User: A phenylalanine sits one place from the end of my target, a protein phosphatase from Gammaproteobacteria, beside a site of helices, loops and a little strand.

The target is: MSVHPFDTLTLANGAKIIFTPCPGTKEASITDAVSTLKTAGASLIISVMFDEELAKLNAATLSDVTKEQNVQWLQWPISDEAGPDAIFEMAFNKDISTVLEALANQQTIAVHCKGGSGRTGLAIALILKSVGLNNDDIVTMVQTIRPKALKHPVQLAYFEQFIPFS

The starting minibinder, 63 residues long, is: QLLARWKDGDINYILFQREDGTFVLFEVRLKENGRDIEIGAREVSEDELPFLLEEIKKIRESQ

Here is the predicted structure of the unmutated complex.
Amino acid sequence: MSVHPFDTLTLANGAKIIFTPCPGTKEASITDAVSTLKTAGASLIISVMFDEELAKLNAATLSDVTKEQNVQWLQWPISDEAGPDAIFEMAFNKDISTVLEALANQQTIAVHCKGGSGRTGLAIALILKSVGLNNDDIVTMVQTIRPKALKHPVQLAYFEQFIPFS
Amino acid sequence: QLLARWKDGDINYILFQREDGTFVLFEVRLKENGRDIEIGAREVSEDELPFLLEEIKKIRESQ
Repeated sequence: MSVHPFDTLTLANGAKIIFTPCPGTKEASITDAVSTLKTAGASLIISVMFDEELAKLNAATLSDVTKEQNVQWLQWPISDEAGPDAIFEMAFNKDISTVLEALANQQTIAVHCKGGSGRTGLAIALILKSVGLNNDDIVTMVQTIRPKALKHPVQLAYFEQFIPFS
Repeated sequence: QLLARWKDGDINYILFQREDGTFVLFEVRLKENGRDIEIGAREVSEDELPFLLEEIKKIRESQ
């Protein structure tokens, strides 16, 4: 079985958030990549990619494979260039309570974009802001795992202006 | 569905209604070092909900 790369941020309460590139785009198949993340503890996978992006990477079956392995699937598409828009905001607002409940139960969630850095780091930063951490601590925590995350001016501006639960 | 959020001391409270109609209250505390967090979640019954919402109103009026 080929393994899929990932890096883990551990919260003080024991919950974990995984940064990972798109399953099926490295050496592991989609099936093996999801199995890797599940074995690492993930009970929930959040994609920040559009269906069209997944299809271009031959990963259109990712949501089905995730569900077949009894891992929950959420999708919060973020444009690589333009940052989050109303599509993202609607999905995030619908799903954020599910994410907070997972973190409260000390579960592991995984977040992926294509490379597992920019958009993944932004989505994780927004989750942490919704938890209540301040901006400077969030940037430090995320950039320790992904040094280039929150460097894109559009993404950083969105993060800084983001008001949780508004 | 978000129903309310408020702060009391160092605790951030977030009240949601789940898709099945049940209610969950998140209690998030930042510890003194500013980085360590405690995230709690508890069920809120339909009987408790009116009293909780009235308590929120009092807290907001005092702030």

Model: All structures and binding effects here are computed estimates, which experiments would have to confirm. Each step mutates the incumbent, the best binder so far. Mutated residues are the binder's, and their contact partners are the target's.

User: The start has no reliably placed interface. Would Leu2Val, Arg5Glu, Val24Ala and Ile37Leu, all in strands, improve it?

Model: Probably not; it looks worse. The binder still has no settled position, so contacts cannot explain why.

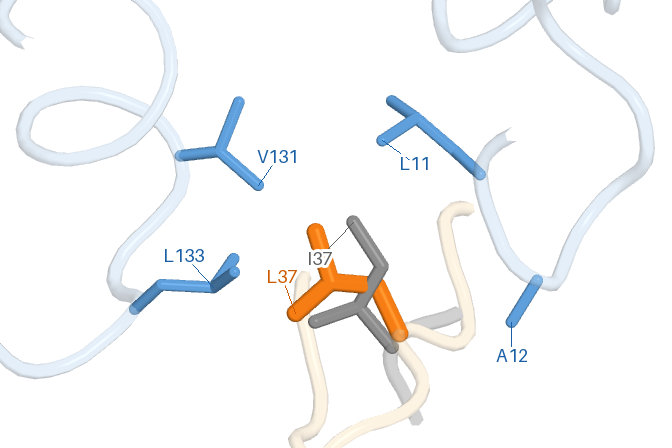
Ile37Leu near target Leu11, Ala12, Val131 and Leu133, with the old side chain gray, the new orange and the target blue. Here and below, any dashes link polar atoms that lie close in one sampled model; a bond that most other predictions lack is treated as absent in the text.

User: Does Glu38Asp, in the still unplaced fourth strand, gain or lose affinity?

Model: It is predicted to gain, and becomes the incumbent. The binder now docks convincingly, with Asp38 grazing Asn13. A shorter acid may fit this loop better, though so light a contact explains little.

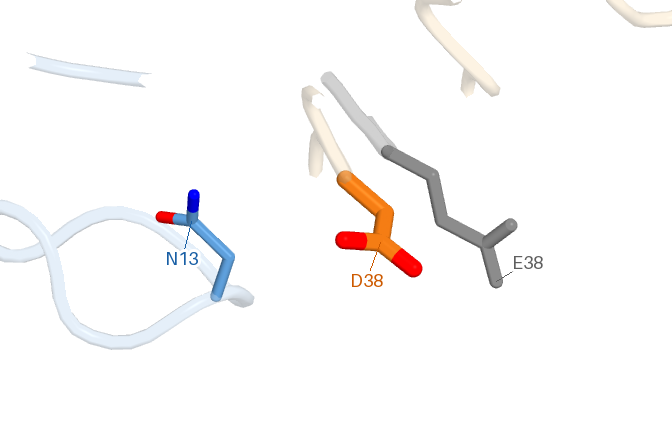
Glu38Asp beside target Asn13.

User: Phe26, in the third strand, rests against Ser97, Leu100 and Glu101. Characterise the effect of Phe26Gly.

Model: Very unfavourable: predicted binding suffers greatly, and the docking becomes uncertain. Glycine probably uncovers this helix face and loosens the binder's sheet.

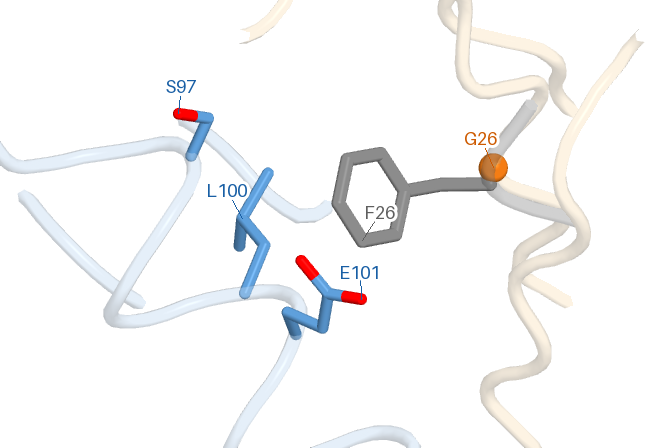
Phe26Gly, overlaid on the incumbent's pose, with target Ser97, Leu100 and Glu101.

User: Phe16 contacts Ser97 and Phe165, Arg18 forms a salt bridge with Glu101, Gly34 brushes Asp137, and Arg35 meets Thr140. Would Phe16Leu, Arg18Tyr, Gly34Ala and Arg35Gln help?

Model: Probably not; they look worse. Leu16 keeps both partners, Tyr18 touches Ser97 and hydrogen-bonds to Glu101, Ala34 meets Asp137 and Met141, and Gln35 skims Thr10, Leu11, Ala12 and Met141. Losing the salt bridge may contribute, as may losing contacts from binder Asp36 to Ala12 and binder Ile37 to Val131.

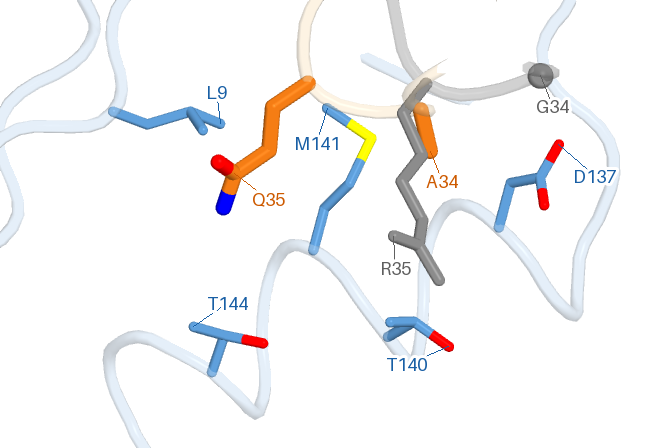
Arg35Gln and Gly34Ala near target Asp137, Thr140 and Met141.

User: Glu19, in a loop, just reaches Lys94. Does Glu19Leu raise or lower affinity?

Model: Neither, by prediction, so the incumbent stays. Leu19 finds no lasting partner and binder Asp36 leaves Ala12, suggesting both contacts are dispensable.

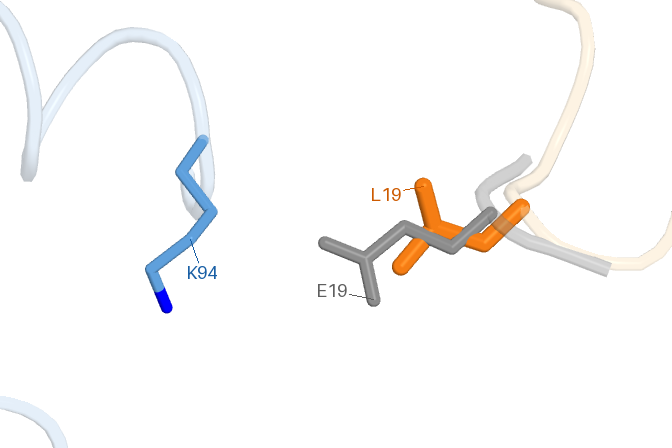
Glu19Leu near target Lys94.

User: Arg5 and Ile14 lie against Phe165, Arg18 pairs with Glu101, and Arg35 meets Thr140. Characterise Arg5Leu, Ile14Thr, Arg18Ile and Arg35Tyr together.

Model: Very unfavourable in the model, with no dependable interface left. Removing three positive charges and some nonpolar cover for Phe165 could all matter.

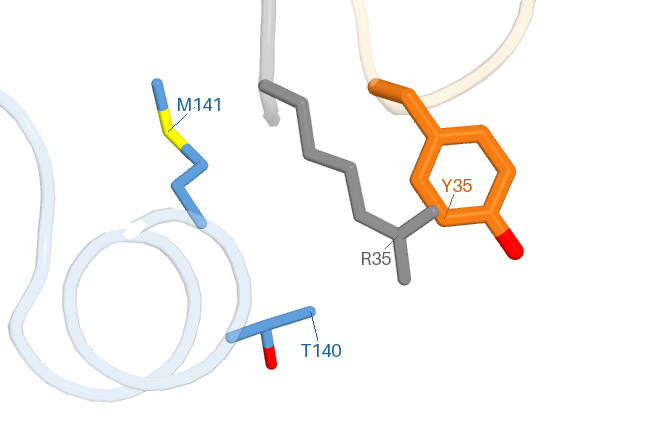
Arg35Tyr near target Thr140 and Met141.

User: Asp38 only grazes Asn13. Would Asp38Ile make the binder better?

Model: Probably not; it looks far worse and cannot be placed reliably. With glutamate also inferior, this position may need a short polar side chain.

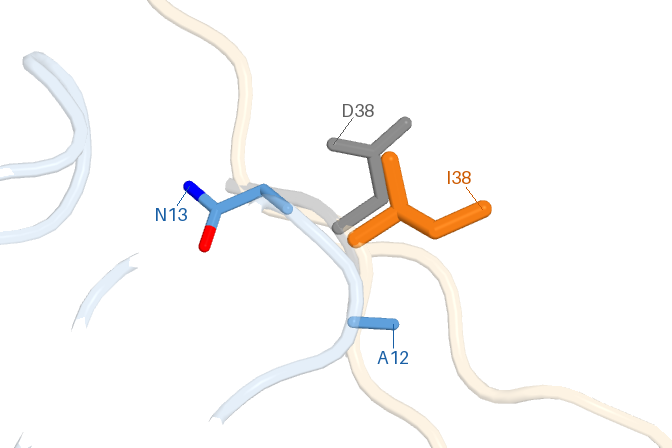
Asp38Ile beside target Ala12 and Asn13.

User: Phe26 covers Ser97, Leu100 and Glu101. Does Phe26Lys gain or lose affinity?

Model: It is expected to lose heavily, and no clear docking remains. Lysine could in principle pair with Glu101, but like glycine it lacks the broad nonpolar face that likely suits Leu100.

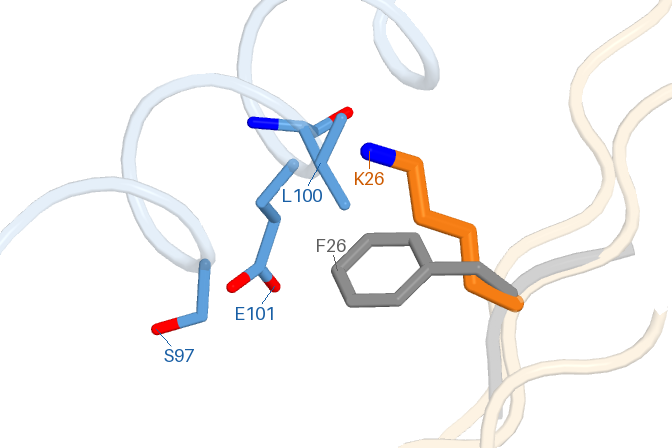
Phe26Lys, overlaid on the incumbent's pose, with target Ser97, Leu100 and Glu101.

User: Arg18, in the second strand, pairs with Glu101. Characterise Arg18Val.

Model: Strongly unfavourable: modelled binding suffers and the placement turns doubtful. Valine suits strands, but is presumably too short and nonpolar to partner the carboxylate.

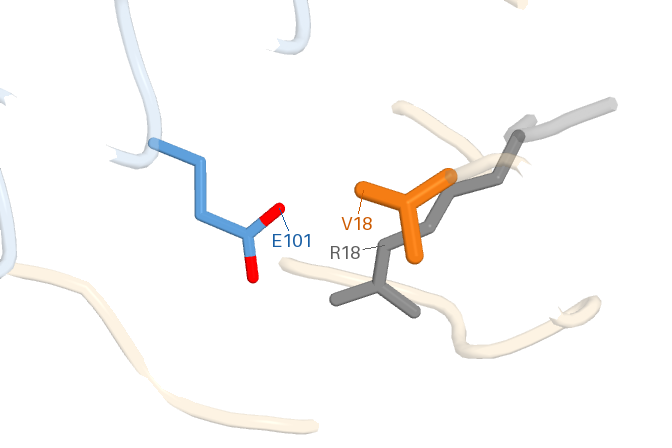
Arg18Val opposite target Glu101.

User: Phe26 covers Leu100, Arg35 meets Thr140, and Asp36 meets Ala12. Ile39 contacts Leu103 and Ala104, with a backbone hydrogen bond to Asn13. Would Phe26Leu, Arg35Gln, Asp36Asn and Ile39Asp help?

Model: Probably not; they look far worse, leaving the interface undefined. Burying aspartate against nonpolar residues is a plausible cost, though no mutation is isolated.

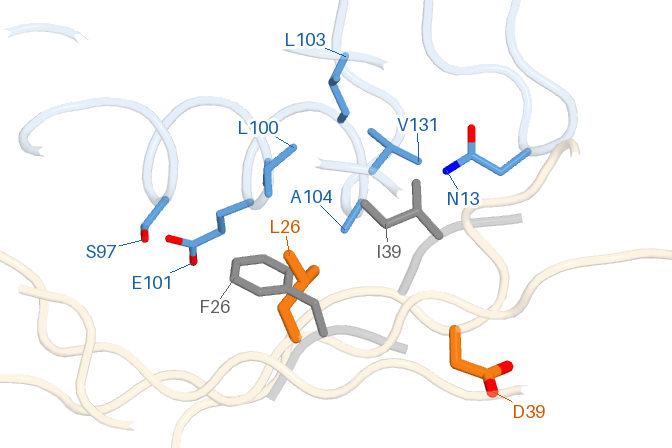
Phe26Leu and Ile39Asp near target Asn13, Leu100, Leu103 and Ala104.

User: Arg18 still pairs with Glu101. Does Arg18Tyr alone gain or lose affinity?

Model: It loses a great deal of predicted affinity, with no trustworthy docking. Like valine, tyrosine lacks the positive charge, which probably matters. Why it fares less badly among the mutations of step 4 is unclear.

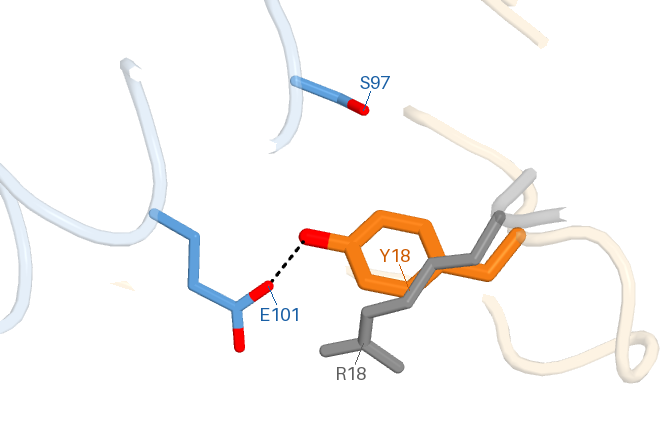
Arg18Tyr near target Ser97 and Glu101.

User: Ile39 nestles against Leu103 and Ala104, its backbone bonded to Asn13. Characterise Ile39Phe.

Model: Very unfavourable by prediction, and the binder's position becomes unclear. Nonpolar character is apparently not enough; the ring may be too bulky for this space.

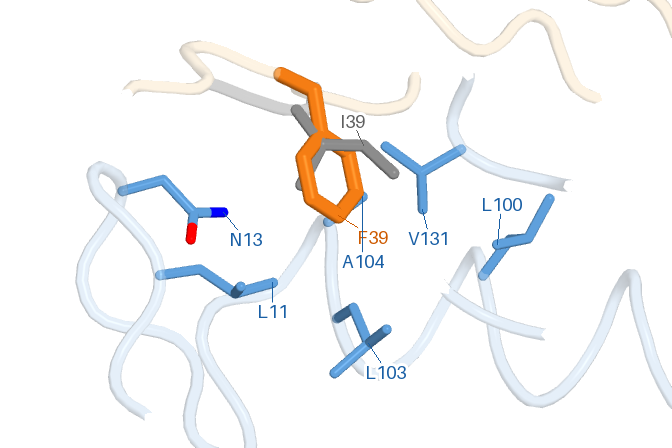
Ile39Phe among target Asn13, Leu100, Leu103 and Ala104.

User: Arg35, in the fourth strand, leans on Thr140. Would Arg35Glu be an improvement?

Model: Probably not; it looks worse, with uncertain docking. Target Asp137 is nearby, so a negative charge may be unwelcome.

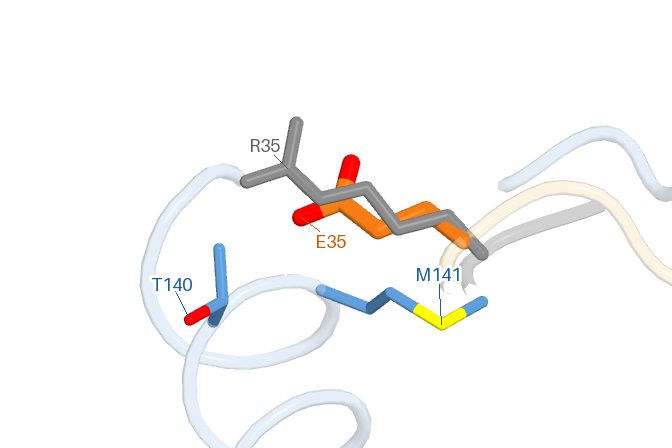
Arg35Glu near target Thr140 and Met141.

User: Leu2 and Arg5 touch Phe165, and Arg35 touches Thr140. Ile37 contacts Val131 and Leu133 and shares a backbone hydrogen bond with Ala12. Do Leu2His, Arg5Asp, Arg35Gln and Ile37Lys gain or lose affinity?

Model: They lose heavily in the prediction, and no interface is well defined. Polar groups at two nonpolar patches probably hurt, but the blame cannot be divided.

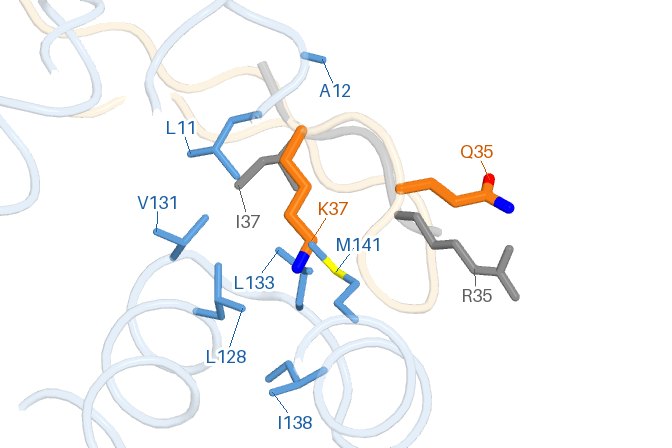
Ile37Lys and Arg35Gln, overlaid on the incumbent's pose, near target Ala12, Val131, Leu133 and Met141.

User: Leu2, in the first strand, lies against Phe165. Characterise Leu2Phe.

Model: Highly favourable: predicted binding improves greatly, making this the incumbent. Phe2 keeps the same partner, probably offering it a broader, aromatic surface. Binder Arg35 now also forms a salt bridge with Asp137.

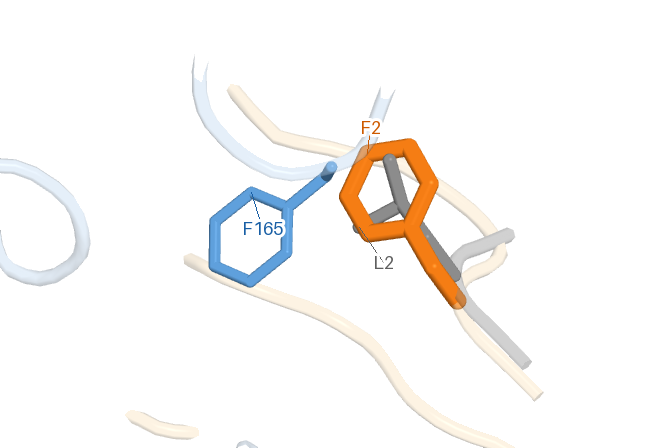
Leu2Phe beside target Phe165.

User: Arg5 contacts Pro164 and Phe165, while Arg35 spans Asp137, Thr140 and Met141. Asp36 and Asp38 brush Ala12, the latter also Asn13. Would Arg5Met, Arg35Thr, Asp36Trp and Asp38Thr help?

Model: Probably not; they look far worse, without a credible docking. Losing the salt bridge, adding bulk beside the Ala12 loop or replacing Asp38 could each contribute.

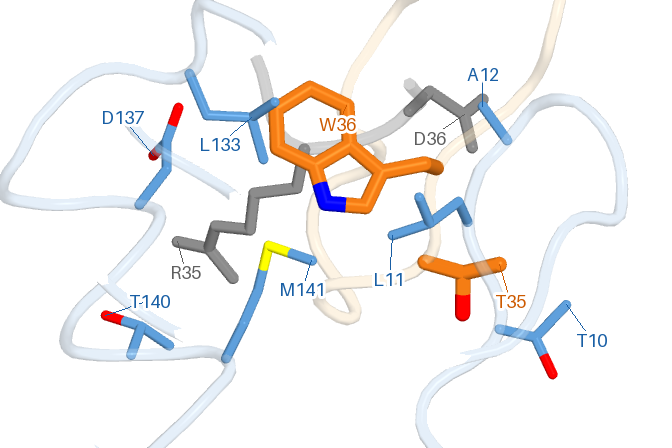
Asp36Trp and Arg35Thr near target Ala12, Asp137, Thr140 and Met141.

User: Arg5 meets Pro164 and Phe165, Phe23 has no regular partner, Asn33 skims Asp137, and Gly40 skims Ala104. Do Arg5Met, Phe23Tyr, Asn33Asp and Gly40Ser gain or lose affinity?

Model: They are predicted to gain, and all four enter the incumbent. Met5 contacts Val131 and Phe165, while the other three positions keep their light or absent contacts. Elsewhere, binder Asn12 hydrogen-bonds to Val131's backbone, binder Ile14 reaches Val131, and binder Asp36 reaches Leu11. Methionine plausibly suits this nonpolar patch, but it is never tested alone, and step 16 includes it too.

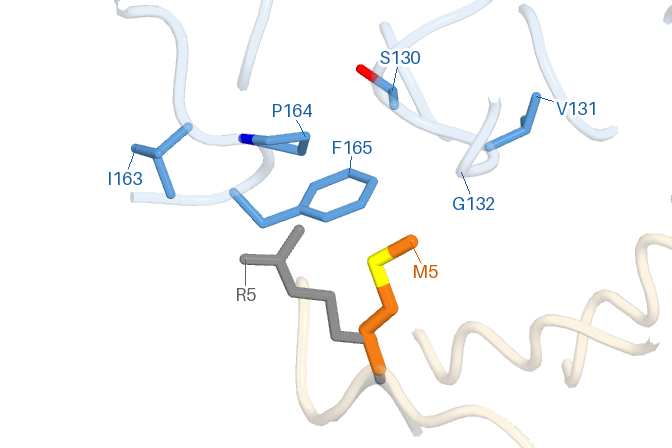
Arg5Met near target Val131, Pro164 and Phe165.

User: Lys31, in the third strand, rests on Ala12. Characterise Lys31Ile.

Model: Neutral: modelled binding is about the same, and the incumbent stays. Ile31 still touches Ala12, so the charge seems unnecessary. Binder Arg35, Asp36 and Asp38 lose contact with Met141, Leu11 and Asn13 respectively, at no evident cost.

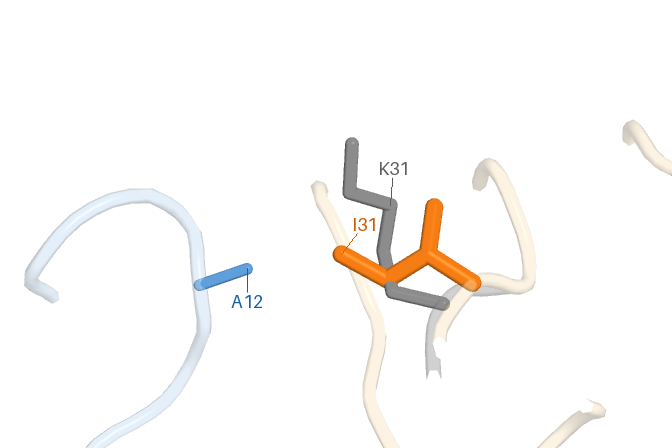
Lys31Ile beside target Ala12.

User: Which design is best overall?

Model: The one from step 17, carrying Leu2Phe, Arg5Met, Phe23Tyr, Asn33Asp, Glu38Asp and Gly40Ser. It is predicted to bind far better than the start, with a well-defined interface.

Its sequence is: QFLAMWKDGDINYILFQREDGTYVLFEVRLKEDGRDIDISAREVSEDELPFLLEEIKKIRESQ

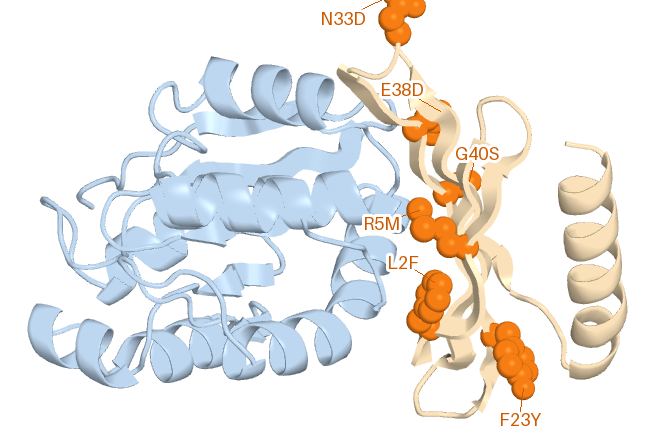
The final complex, with the target pale blue, the binder pale orange and side chains that differ from the start as orange spheres.

User: What does this target want from a binder?

Model: The predictions favour a sheet with a nonpolar face. Binder Phe2, Met5, Ile14 and Phe16 surround target Phe165, with the clearest evidence for an aromatic ring at position 2. Binder Phe26 covers target Leu100, Ile39 fits against Leu103 and Ala104, and Ile37 meets Val131 and Leu133. Both isoleucines also make backbone hydrogen bonds to the target's Ala12 and Asn13 loop, where the short Asp38 is preferred.

They also favour positive charges facing the target's acids: binder Arg18 for Glu101 and Arg35 for Asp137. Binder positions 19 and 31 appear more tolerant. The changes to avoid are glycine or lysine at 26, an aromatic ring at 39, glutamate or isoleucine at 38, an uncharged residue at 18 and an acid at 35.